Scientist: The target is a DUF5615 family PIN-like protein from Cyclobacteriaceae, possibly just one domain of it: MIIFDENIEQRLVSKIENEGFEFVSIKGNYQGLSDKEIIHLAKEMQATIITEDKDFGELFFAHGLKNCSVIFLRYSRNEFEEVFNNLLSVLNNVLNKESLQFITIRAKSIRIKKI

The starting binder is this nanobody: QVQLQESGGGLVQAGGSLTLSCAVSGLTISRTLFGWFRQAPGKEREFVAAIGRYGGNTYYTDSVKGRFTISRDNAKNTVFLQMNSLKPEDTAVYYCAASRRRYGVRYYNPESYDYWGQGTQVTVSS

This is the structural model for those sequences.
Amino acid sequence: MIIFDENIEQRLVSKIENEGFEFVSIKGNYQGLSDKEIIHLAKEMQATIITEDKDFGELFFAHGLKNCSVIFLRYSRNEFEEVFNNLLSVLNNVLNKESLQFITIRAKSIRIKKI
Amino acid sequence: QVQLQESGGGLVQAGGSLTLSCAVSGLTISRTLFGWFRQAPGKEREFVAAIGRYGGNTYYTDSVKGRFTISRDNAKNTVFLQMNSLKPEDTAVYYCAASRRRYGVRYYNPESYDYWGQGTQVTVSS
Repeated sequence: MIIFDENIEQRLVSKIENEGFEFVSIKGNYQGLSDKEIIHLAKEMQATIITEDKDFGELFFAHGLKNCSVIFLRYSRNEFEEVFNNLLSVLNNVLNKESLQFITIRAKSIRIKKI
Repeated sequence: QVQLQESGGGLVQAGGSLTLSCAVSGLTISRTLFGWFRQAPGKEREFVAAIGRYGGNTYYTDSVKGRFTISRDNAKNTVFLQMNSLKPEDTAVYYCAASRRRYGVRYYNPESYDYWGQGTQVTVSS
């Protein structure tokens, strides 16, 4: 189960949908939730949050809200295909039910931190 | 015990409409991924539509977009497939399927679904 934060570009959302992943978008039925509220929602759904928000890391680690896995994306628009391929690889091969993870995805790197 | 039971199939003329129902027991339907699949004679079972959990999206194969609508009614523990503008190529056995898996799930993939109904025949005449 995937939650897309409100700032994730629609092109990426559409490509992940076409790969067959089900998801919820914060823009839709959850508009206006704080980052803390999004983390609590992800725990209830047992979902992974996908976000580009740098402040998410501060909230997540510094305030002990380690209740779900997070995929943090950092890329420029010209790096879209590389980041999509890396995200797809993480969704297929890296996420697991046995541990919570904070995963940073860039065009040329994937960093995994177990929580 | 999880059980899925389809109903609402039958014979209909091309251009007509049918509503399929899938009665669900043993699952919380708001927390379950549901799919409709169909199998024509001599063909593999193919994806038709899915409805995601937790107020998630609906998904459709291209050939049914704009004609079919998947929905659910949590109070009735029932999943529906509204089929409009039916064509002879829609003729198949239609199966309701359910998945509670958290990982390794693709909504279009039959292997992602652990629970299946017995199917209901839909026949669209010319």

How does it sit?

Colleague: Numbering each chain sequentially, the binder's CDR3 residues R106, Y107 and Y108 gather around the target's E17 to F21, where a helix gives way to a loop. Binder R102 meets target M1 and Q46, and Y103 lies against target L95 to K97. From CDR2, R53 forms a salt bridge with target E22, Y54 touches M45, and N57 and Y59 reach F23. Every structure and every gain, loss or tie here is computed rather than measured.

Scientist: Binder Y54 rests against target M45. Can I order Y54R without worrying about losing binding?

Colleague: No, predicted binding drops sharply, and no reliable pose emerges. A charged arginine is probably a poor substitute for a ring beside nonpolar methionine.

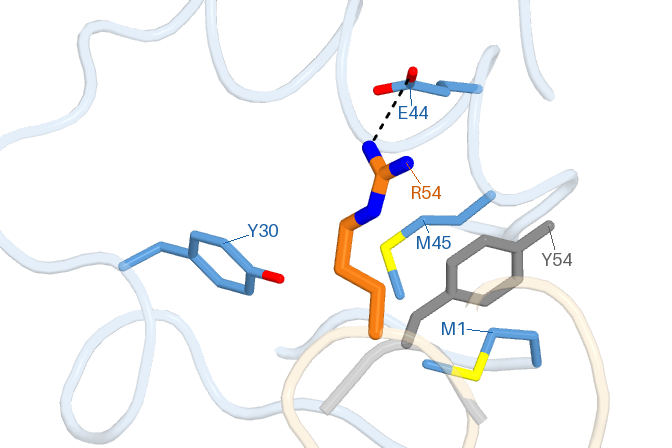
Y54R near target E44 and M45, with the old side chain gray, the new one orange and target residues blue. Dashes in these pictures mark polar contacts in a single prediction; the text follows the consensus of the predictions, so the two can differ.

Scientist: Binder R53 pairs with target E22, while Y103 contacts L95, N96 and K97. What is the prediction for R53K+Y103W?

Colleague: Complex formation is predicted to be strongly disfavoured, with placement uncertain. Lysine may not reproduce arginine's geometry, or tryptophan may be too bulky; the two cannot be separated.

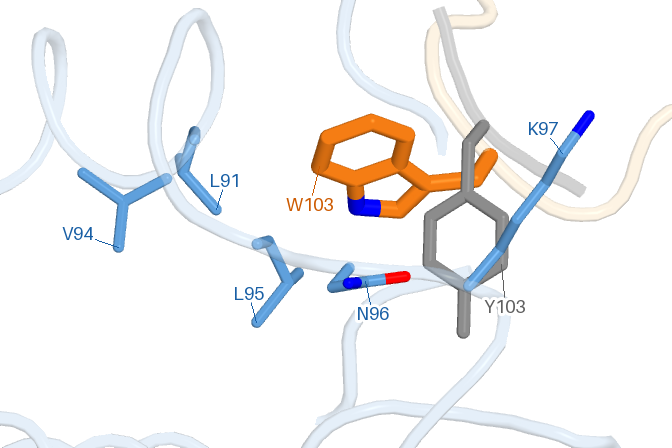
Y103W beside target L95, N96 and K97.

Scientist: Binder G55 grazes target N29. Y108 lies against E19 and G20 and hydrogen-bonds to E19's backbone. Does G55V+Y108F retain less affinity than the parent?

Colleague: No, it is predicted to hold more, and becomes the parent. V55 nestles against target V24, N29 and Y30. F108 keeps the ring contacts without the hydrogen bond, and binder R102 loses its bond to Q46. Valine plausibly fills space that glycine leaves empty, though neither mutation can take the credit alone.

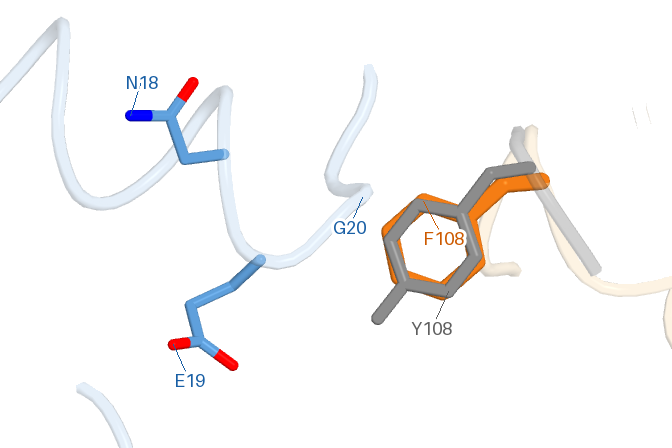
Y108F next to target E19 and G20.

Scientist: Binder Y107 covers target G20 and F21 and hydrogen-bonds to the backbones of E17 and G20. Is Y107Q safe to order?

Colleague: No, binding likely falls a long way in the model. Glutamine keeps the backbone bond to G20 and touches E22, but loses the E17 bond and the packing over G20 and F21. Binder R106 also slips off G20. The ring seems to support this whole patch.

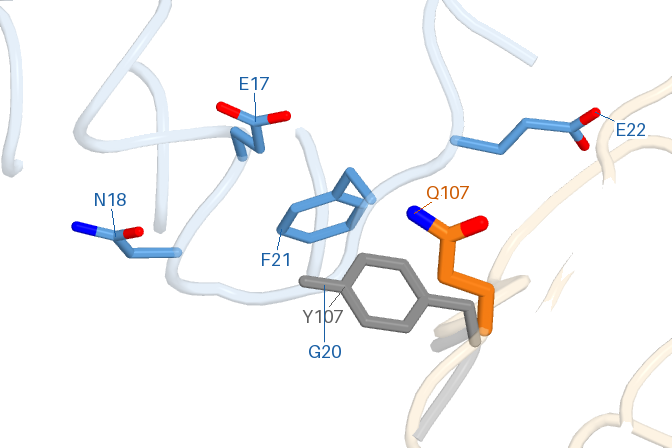
Y107Q among target E17, G20, F21 and E22.

Scientist: Binder V105 only brushes target G20 and F21, while F108 sits against E19 and G20. Predict the effect of V105P+F108L.

Colleague: The complex is predicted to be much less favourable. P105 remains just as peripheral, and L108 loses E19. Proline could distort CDR3, or leucine could cover too little surface.

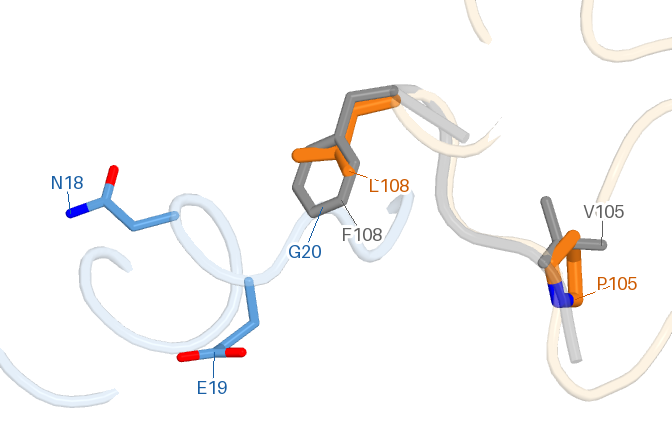
V105P+F108L near target E19 and G20.

Scientist: In this parent, binder Y54 touches target M45 and bonds to E44's backbone, and Y107 holds E17, G20 and F21. Does Y54R+Y107L retain less affinity?

Colleague: Yes, far less is predicted, and the pose is unresolved. Y54R already fares badly alone, so this says little about leucine.

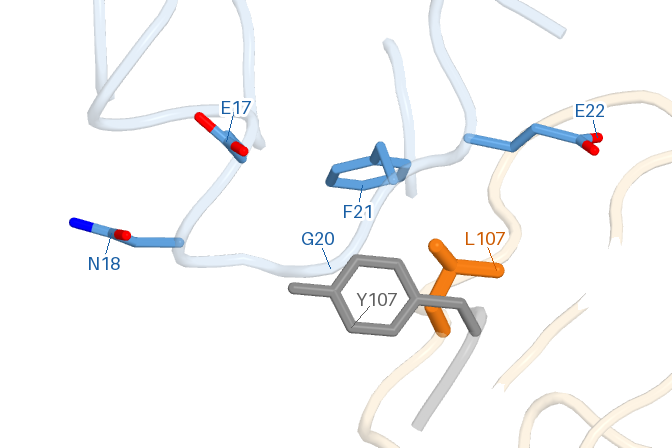
Y107L by target E17, G20 and F21.

Scientist: Binder Y103 leans on target L95 and N96. Can I order Y103G without losing binding?

Colleague: No, binding is expected to drop. Glycine hardly reaches either residue, so the side chain's coverage probably matters, and the loop may also become floppier.

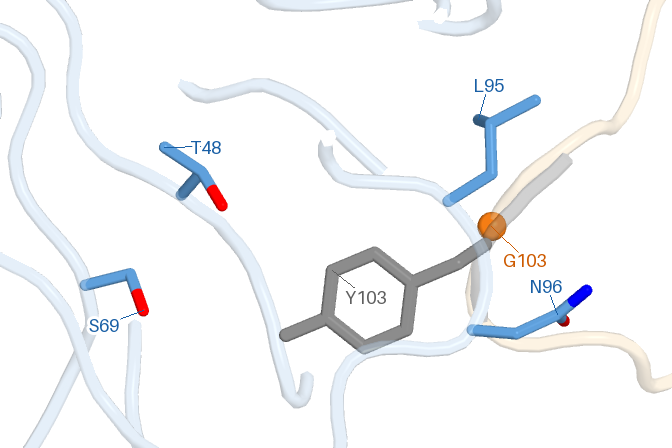
Y103G opposite target L95 and N96.

Scientist: What would Y54R+Y107G do to the complex? Those binder tyrosines meet target E44 and M45, and E17, G20 and F21, respectively.

Colleague: It is predicted to be heavily disfavoured, with no dependable binding arrangement. Both rings are gone, though Y54R could account for the result by itself.

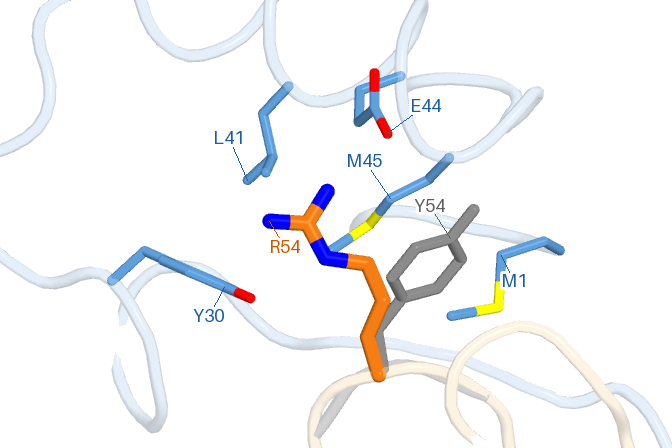
Y54R near target E44 and M45, with the variant laid onto the earlier design's pose.

Scientist: Does Y107R retain less affinity, given the tyrosine's contacts with target E17, G20 and F21?

Colleague: Yes, the prediction is plainly lower. Arginine bonds to the backbones of E17 and G20 and still lies against G20, but loses F21. Keeping the E17 bond may explain why it suffers less than glutamine, while the missing aromatic contact may explain why it trails tyrosine.

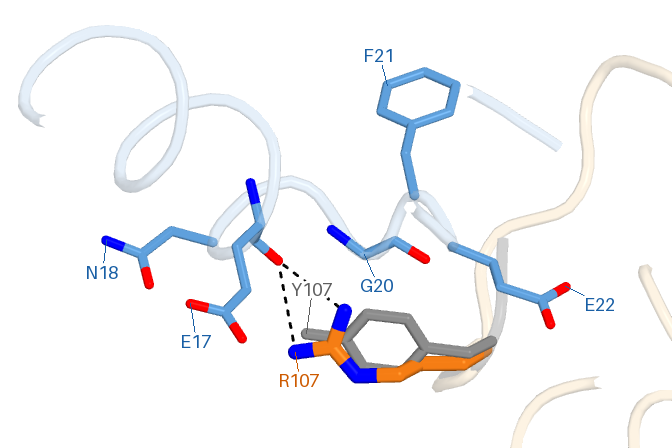
Y107R alongside target E17, G20 and F21.

Scientist: Binder Y59 touches target E17, which Y107 also engages along with G20 and F21. Could I safely order Y59I+Y107W?

Colleague: No, modelled binding falls steeply, and the binder cannot be placed with confidence. Tryptophan is larger and lacks tyrosine's hydroxyl, while isoleucine removes a neighbouring ring. Either might be responsible.

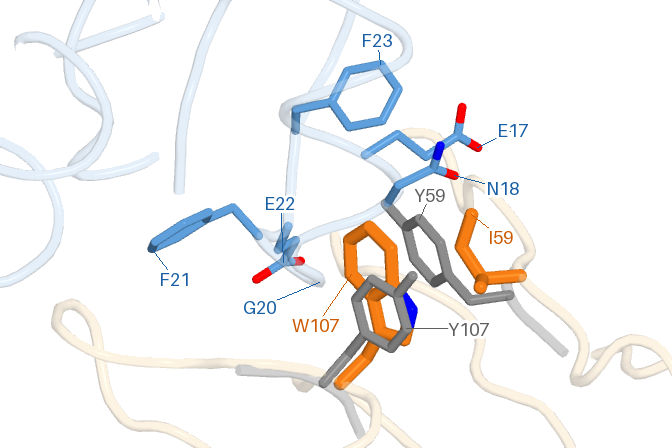
Y59I+Y107W around target E17 and G20 to F23.

Scientist: Predict the outcome of Y54F, where the binder's tyrosine contacts target M45 and the backbone of E44.

Colleague: Complex formation is predicted to be about unaffected, and the parent stays. Phenylalanine keeps M45 and gives up the E44 hydrogen bond. Taken with Y54R, this suggests the ring matters and the hydroxyl is dispensable.

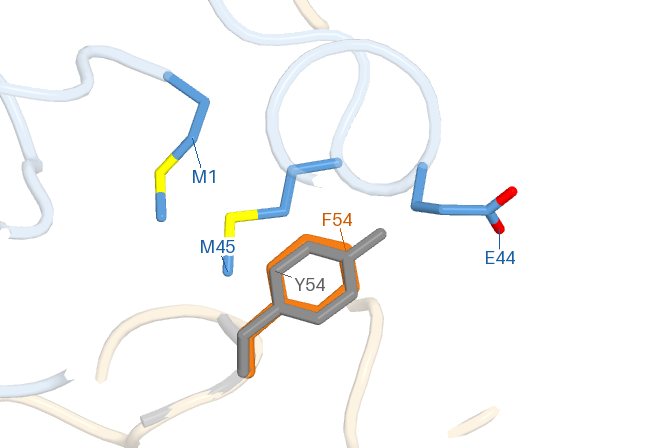
Y54F beside target E44 and M45.

Scientist: Binder V55 fits against target V24, N29 and Y30, and Y103 against L95 and N96. Does V55L+Y103F have less affinity than the parent?

Colleague: Yes, it is predicted to retain less. L55 touches the same residues, while F103 shifts from L95 toward K97, keeping N96. Those contacts don't clearly explain the loss or assign it to either mutation.

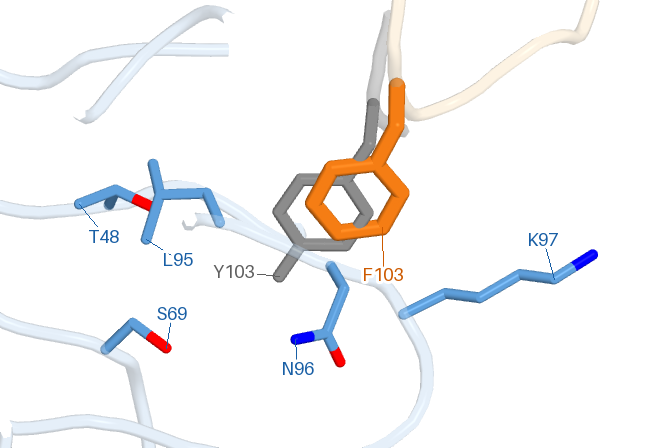
Y103F near target L95, N96 and K97.

Scientist: Binder R102 now rests against target Q46. Can I order R102S without worrying?

Colleague: Yes, predicted binding improves, and this design becomes the parent. Serine hydrogen-bonds to Q46. A short polar side chain may reach that amide more easily than a long, flexible arginine.

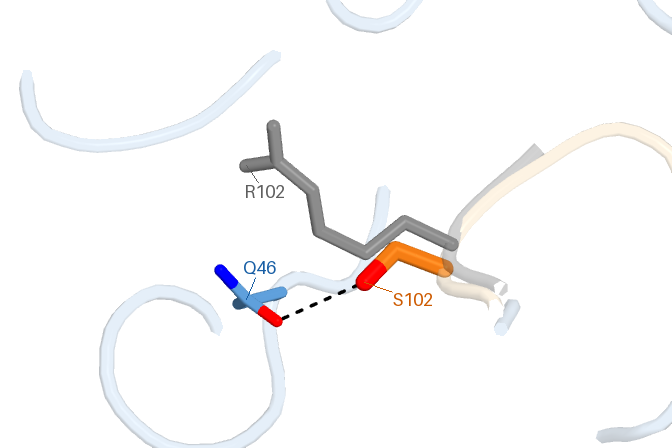
R102S next to target Q46.

Scientist: Binder Y59 now touches target E17 and bonds to F23's backbone. What is predicted for Y59L?

Colleague: Complex formation should be disfavoured, by the prediction. Leucine keeps E17 but loses the F23 bond, and binder Y107 loses its contact with F21. A new salt bridge from binder R106 to target E19 doesn't compensate. Tyrosine probably both bonds to the target and steadies its neighbour.

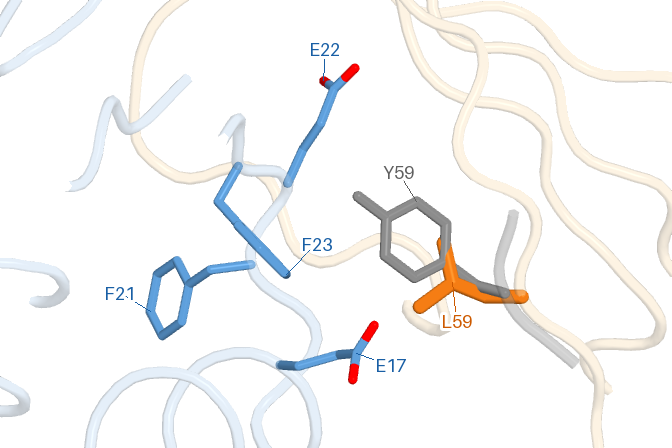
Y59L by target E17 and F23.

Scientist: Binder G104 has no lasting target contact, whereas Y107 grips E17, G20 and F21. Does G104V+Y107Q retain less affinity?

Colleague: Yes, less is expected. V104 reaches the target's nonpolar I2, F21 and L91, but Q107 again loses E17 and F21. Binder R106 loses G20 and F108 loses E19. The new contacts, including some at M1 and Q46, apparently cannot make up for that.

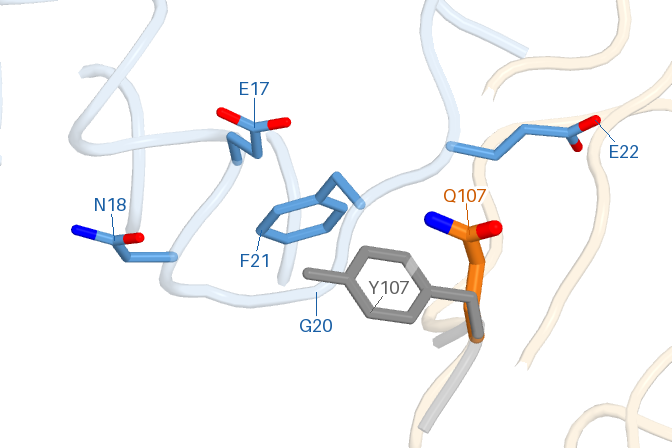
Y107Q facing target E17, G20, F21 and E22.

Scientist: Binder Y103 currently contacts target N96 and K97, and Y107 still holds E17, G20 and F21. Is Y103G+Y107Q safe to order?

Colleague: No, a large loss of binding is predicted, without a trustworthy pose. Each mutation is unfavourable alone in the previous parent, and together they probably remove two supports of CDR3.

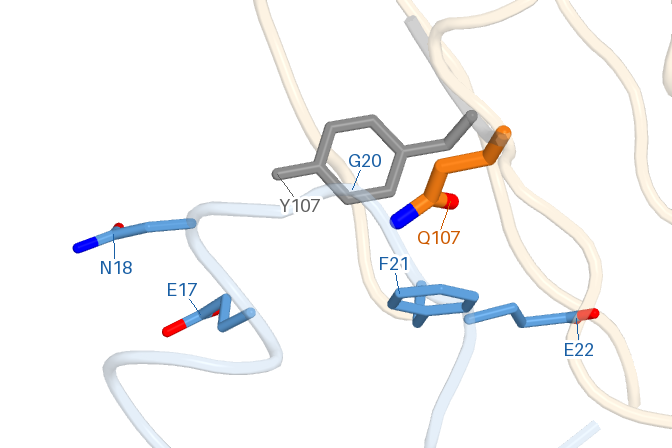
Y107Q near target E17, G20 and F21.

Scientist: Predict the outcome of G104V alone, replacing that binder glycine with no steady contact.

Colleague: The complex is predicted to be less favoured. Valine touches target I2, F21 and L95, and binder Y54, S102 and R106 gain contacts, though Y59 loses E17. The contacts don't explain the decline; perhaps the loop needs a backbone shape that glycine adopts more easily.

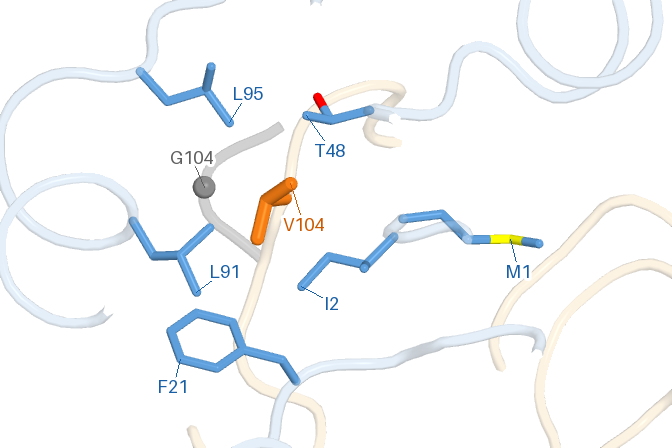
G104V near target I2, F21 and L95, with the old binder laid onto the new pose.

Scientist: Which design comes out best overall?

Colleague: G55V+R102S+Y108F, predicted to bind far better than the start, with moderate confidence in its interface: QVQLQESGGGLVQAGGSLTLSCAVSGLTISRTLFGWFRQAPGKEREFVAAIGRYVGNTYYTDSVKGRFTISRDNAKNTVFLQMNSLKPEDTAVYYCAASRRSYGVRYFNPESYDYWGQGTQVTVSS

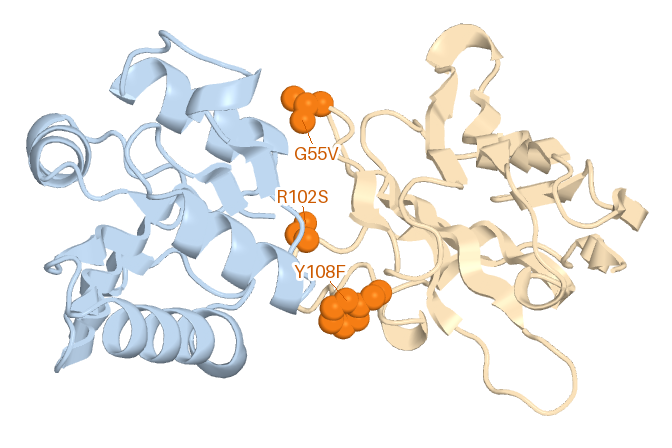
The final complex, with the target pale blue, the binder pale orange and side chains that differ from the start as orange spheres.

Scientist: So what does this target want from a binder?

Colleague: The predictions favor tyrosine at binder 107, covering target G20 and F21 and bonding to E17's backbone, flanked by R106 and a ring at 108. They favor Y59 for the backbone of F23, tyrosine or phenylalanine at 54 against M45, tyrosine at 103 beside N96, and a small polar serine at 102 for Q46. Valine at 55 appears to suit N29 and Y30, and R53 keeps its salt bridge to E22, though neither position is varied alone.

They argue against arginine at 54, valine in place of G104, and stripping the rings from 59, 103 or 107. Extra contacts alone do not ensure better predicted binding.